Side-chain swaps in a nanobody against a helix-turn-helix domain protein

A phenylalanine stands out in the site on this helix-turn-helix domain protein. It shares a helical face with two isoleucines, an alanine and several lysines, beside a more polar patch near the N-terminus. Every structure and binding effect described here is computed, not measured.

Target sequence: MKTLKELRTDYGLTQKELGDLFKVSSRTIQNMEKDSTNIKDSLLSKYMSAFNVKYDDIFLGNEYENFVFTNDKKKSIILAFKEKQTS

Starting nanobody sequence: QVQLVESGGGLVQAGGSLRLSCAASGFTSSYYITAWFRRAPGKEREFVAYIEWDEGDTEYTDSVKGRFTISRDHAKNTVSLQMNSLRPEDTAVYYCAKGVVDGGRVRIYWGQGTRVTVSA

Numbering is sequential along each chain, without an antibody scheme. At the start, nanobody I33, A35, F37, A97 and I108 surround target F81, while nanobody S30, D54 and E55 meet the polar patch at target K5 and D10.

The first mutant combines A35W, D54Q, G99L and I108H. In CDR1, A35 rests against target F81, and in CDR2, D54 pairs with target K5. In CDR3, G99 grazes target I77 and F81, and I108 covers target A80, F81 and K84. Predicted binding is much weaker, with no reliable placement of the nanobody. Three swaps border F81, so crowding there is plausible.

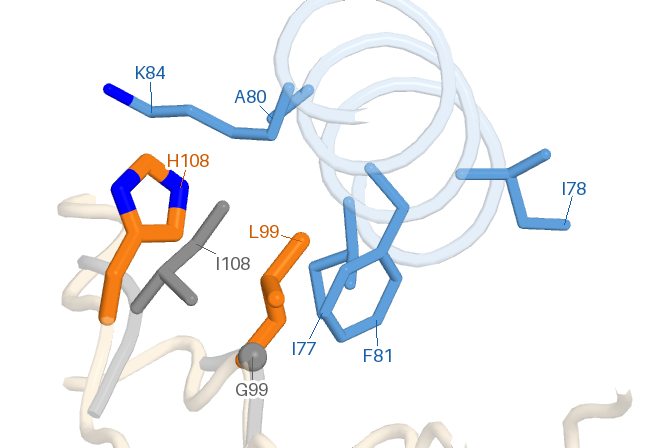
I108H and G99L overlaid on the earlier pose near target I77, A80 and F81, with old side chains gray, new ones orange and target residues blue. Throughout, dashed lines are the polar contacts of just the one model drawn; the text follows the consensus of the predictions, so the two can differ.

Next, Y31T replaces a CDR1 ring lying against target T70, and G99K replaces the glycine beside target I77 and F81. The calculation strongly disfavors the pair and settles on no clear complex. Losing the ring and placing a charge beside nonpolar residues could both be costly.

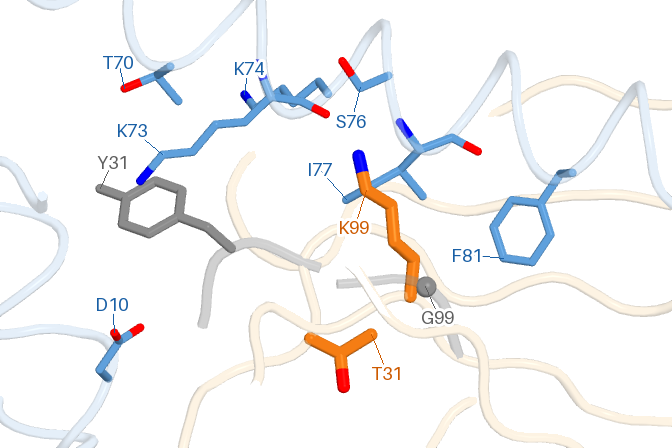
Y31T and G99K overlaid on the earlier pose near target T70, I77 and F81.

Y50I, E59N, G99L and V101E span CDR2 and CDR3. Y50 contacts target I78, E59 skims target K82, G99 borders target F81, and V101 lies against target K73 and I77. Predicted affinity decreases sharply. The new contacts are uncertain, but the swaps may spoil the fit over the two target isoleucines.

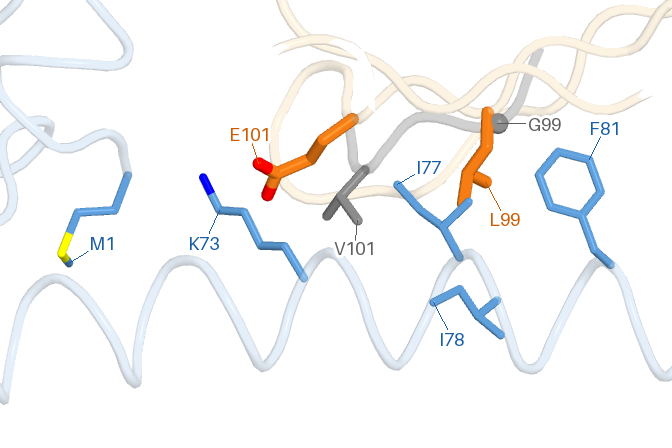
V101E and G99L overlaid on the earlier pose near target K73, I77 and F81.

S29Y, V100P, G103S and R107Y alter the margins of the interface. S29 in CDR1 brushes target D10 and V100 in CDR3 brushes target I77, while the other two make no lasting contact. Predicted binding is far weaker, and the complex is poorly defined. The old contacts do not explain this, though proline may distort CDR3.

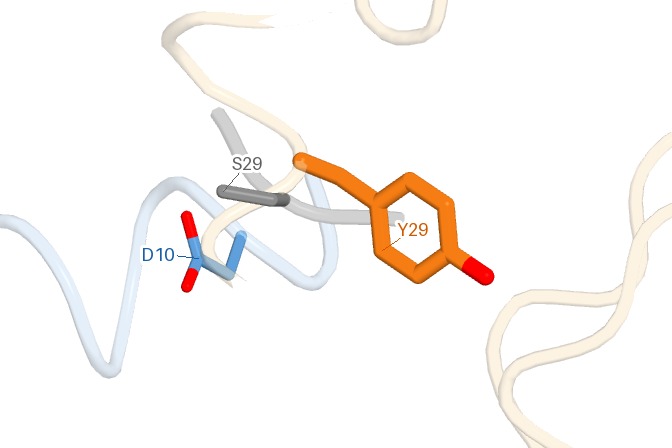
S29Y beside target D10.

Y50W enlarges the ring on target I78, and V101E puts an acid in place of the valine on target K73 and I77. Predicted affinity is essentially unchanged, so the starting design is retained. W50 reaches target K74 as well as I78, and E101 keeps the valine's partners, but nanobody E52 loses its salt bridge to K74. Gains and losses may cancel.

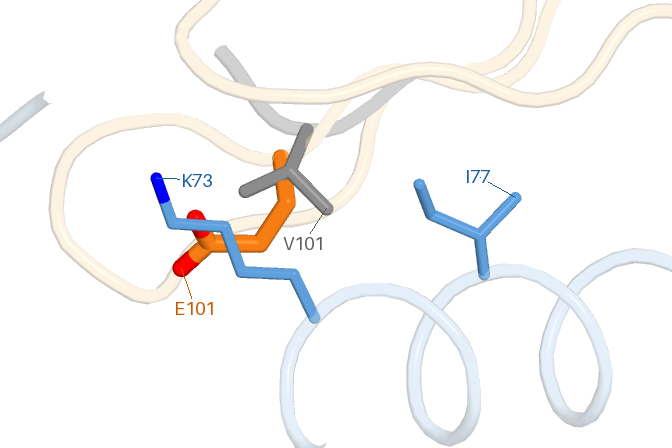
V101E beside target K73 and I77.

Two CDR1 swaps follow, T28L and A35K. T28 lightly touches target T9 and D10, and A35 sits against target F81. This mutant is heavily disfavored by the calculation, which yields no dependable arrangement. A long, charged lysine probably suits the space beside F81 poorly, although T28L may contribute.

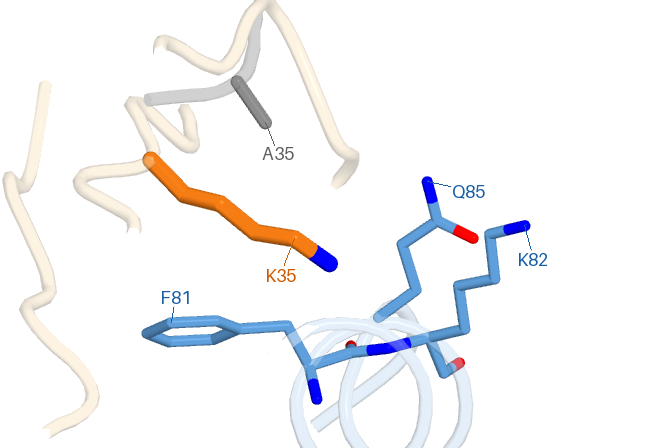
A35K near target F81, K82 and Q85.

S29Y and V100P now appear as a pair, at positions in marginal contact with target D10 and I77, respectively. Predicted binding is weaker, and the placement is again uncertain. These two swaps are thus harmful without G103S and R107Y, though less so, perhaps through altered loop shape.

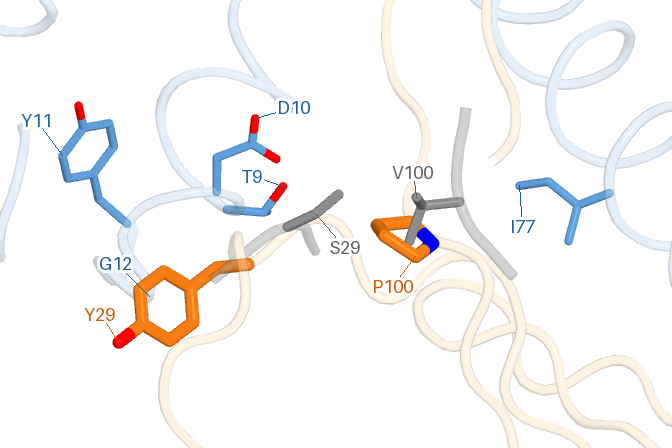
S29Y and V100P near target D10, Y11 and I77.

T28N changes the threonine at the edge of target T9 and D10, and I33H changes a CDR1 residue that spans target I77, I78 and F81. A large decrease in predicted affinity follows, without a well-defined complex. A polar imidazole is likely a poor match for this hydrophobic cluster, but its effect is not isolated.

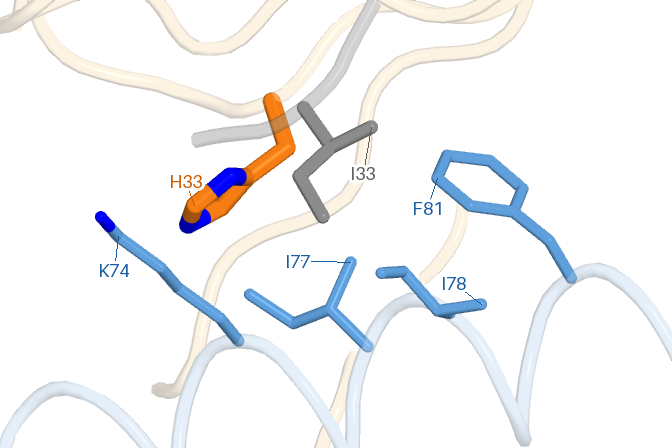
I33H near target K74, I77, I78 and F81.

Another mutant carries I33V, D54T, E55R and V106T. I33 covers the same hydrophobic cluster, D54 and E55 both form salt bridges with target K5, and V106 in CDR3 contacts target S76, I77 and A80. Predicted affinity increases, making this the best design so far, and all four swaps carry forward.

V33 lies against target K74, I77 and F81, and T54 against target K5, E6 and T70. R55 extends along target F67, T70 and N71 and hydrogen-bonds to the F67 backbone, while T106 bonds to target S76. Nanobody S29 and W53 gain hydrogen bonds to target K2 and T9, respectively, and nanobody H74 meets target G12, although the E52 salt bridge disappears. Broader contact around the polar patch may outweigh the lost charge pairs.

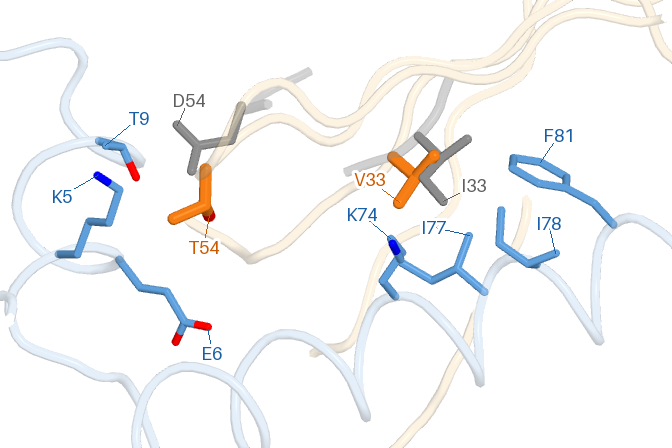
I33V and D54T near target K5, E6, K74, I77 and F81.

On this background, R55K replaces the arginine bonded to target F67, and G99L replaces the glycine next to target I77 and F81. Binding is predicted to be much weaker, with no trustworthy placement. Lysine may not reproduce arginine's contacts, and leucine may lack room against the helix.

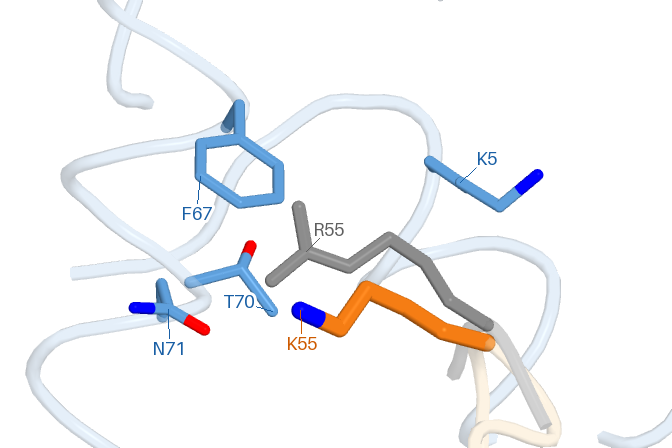
R55K overlaid on the earlier pose near target F67, T70 and N71.

W53N shrinks a CDR2 residue that hydrogen-bonds to the backbone of target T9, and V101L lengthens the side chain on target K73 and I77. The calculation strongly favors this mutant, and both swaps join the best design so far. Each new residue keeps its predecessor's partners. Nanobody Y31 gains hydrogen bonds to target D10 and the K74 backbone, while V33 loses target K74 and T106 loses its bond to target S76. Leucine may fill its space better, or asparagine may let CDR1 settle, but the contacts do not clearly account for so large a gain.

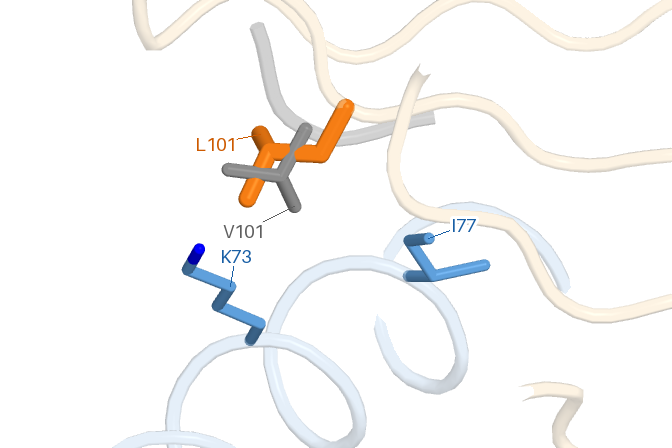
V101L beside target K73 and I77.

S29K, D57E, T106W and I108D involve all three CDRs. S29 now bonds through backbone to target K2 and contacts target D10 and Y11, and D57 forms a salt bridge with target K74. T106 touches target I77 and A80, and I108 covers target A80, F81 and K84. Predicted affinity decreases steeply, leaving the new contacts unresolved. An acid beside F81 and a bulky ring against the helix are both plausible causes.

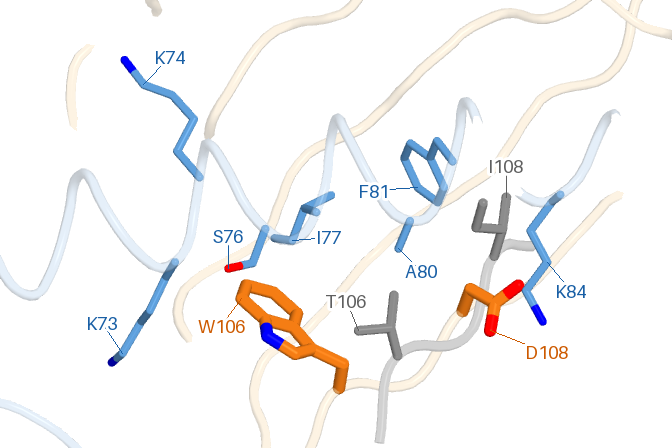
T106W and I108D near target I77, A80, F81 and K84.

S29Q and S30Q alter serines beside target D10, while G99R and L101G alter the glycine near target F81 and the leucine on target K73 and I77. The result is far weaker predicted binding and no clear docking geometry. Removing leucine probably uncovers nonpolar surface, and arginine brings bulk and charge where there was no side chain.

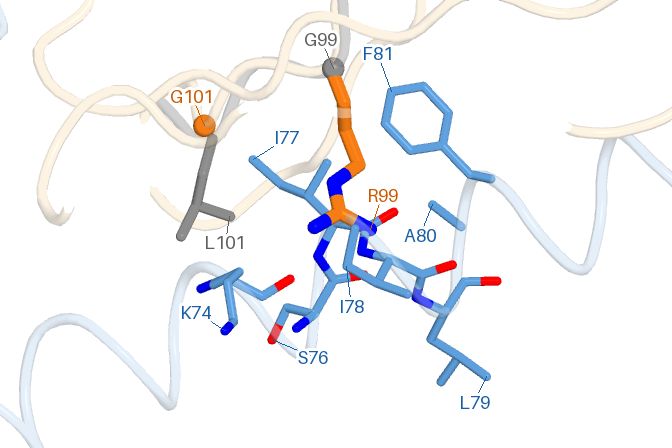
G99R and L101G overlaid on the earlier pose near target I77, I78 and F81.

S29I replaces the serine that meets target K2, D10 and Y11, and K98F replaces a CDR3 lysine in slight contact with target F81. The pair is strongly disfavored by the calculation and cannot be placed reliably. Isoleucine may fit the polar patch poorly, or phenylalanine may disturb the base of CDR3.

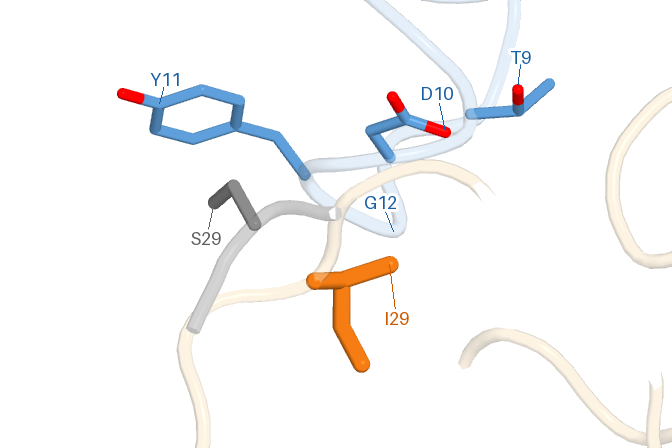
S29I overlaid on the earlier pose near target T9, D10 and Y11.

R55K is next paired with I108Y. R55 hydrogen-bonds to target F67 and N71, close to the like charge of target K74, and I108 rests on target A80, F81 and K84. Predicted affinity decreases greatly, and no convincing complex emerges. Lysine keeps the charge but lacks arginine's broad hydrogen-bonding group, and tyrosine may crowd F81, so either could be responsible.

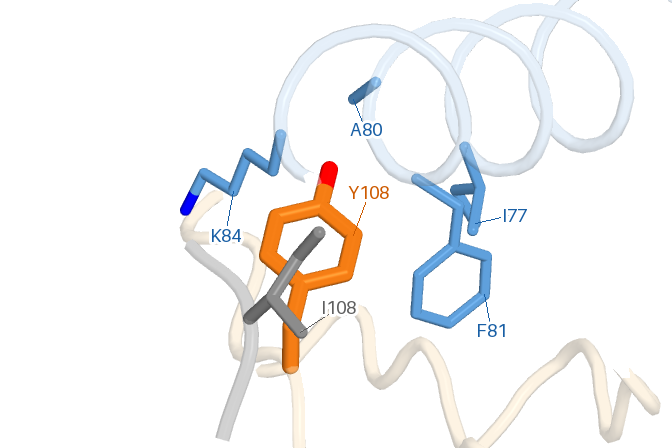
I108Y near target A80, F81 and K84.

Y32D replaces a CDR1 tyrosine that only grazes target I77, and T106V restores valine in place of the threonine on target I77 and A80. Predicted binding is stronger, and both swaps are kept. V106 contacts target S76 as well as I77 and A80, while D32 remains peripheral. Nanobody N53 shifts its hydrogen bond from target T9 to D10, and nanobody Y31 and R55 lose their bonds to the target backbone. With the threonine's bond to S76 already gone, a nonpolar valine may suit this spot better, although Y32D could also contribute.

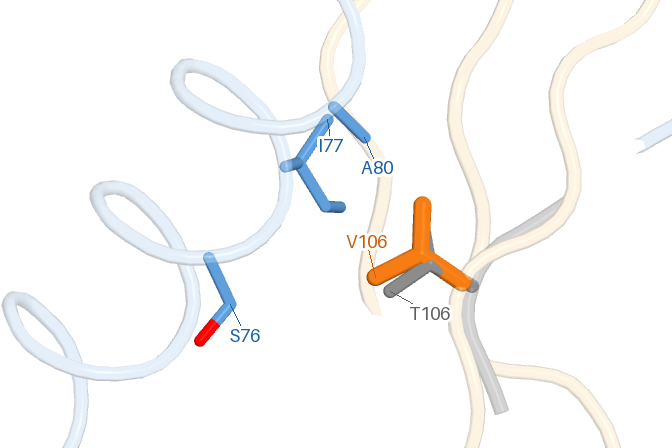
T106V beside target S76, I77 and A80.

This mutant is the best overall, with much stronger predicted binding than the start and a confidently modelled interface. It differs from the start by Y32D, I33V, W53N, D54T, E55R and V101L.

Final nanobody sequence: QVQLVESGGGLVQAGGSLRLSCAASGFTSSYDVTAWFRRAPGKEREFVAYIENTRGDTEYTDSVKGRFTISRDHAKNTVSLQMNSLRPEDTAVYYCAKGVLDGGRVRIYWGQGTRVTVSA

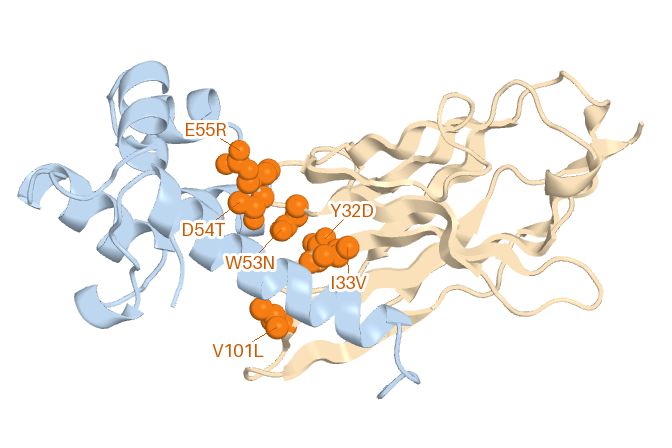
The whole final complex, with the target pale blue, the nanobody pale orange and side chains that differ from the start as orange spheres.

The predictions favor a close nonpolar fit around target I77, A80 and F81. The nanobody supplies it with small residues at 35 and 97, aliphatic ones at 33, 106 and 108, and framework F37. Further along the helix, nanobody L101 meets target K73, the rings of Y31 and Y50 lie against target K74, and D57 offers that lysine an opposite charge. Around target K5, T9 and D10, the favored design uses compact, neutral polar residues, S29, N53 and T54, with R55 reaching target F67. Salt bridges to K5 appear dispensable.

The calculations disfavor every mutant that enlarges nanobody G99, A35 or S29, replaces I108 with a ring or an acid, or carries I33H, R55K or V100P. Because these swaps always come with others, they are cautions rather than isolated effects. Overall, the predictions favor modest adjustments to aliphatic side chains along the helix and hydrogen bonding at the polar patch, with added bulk and charge kept away from target F81.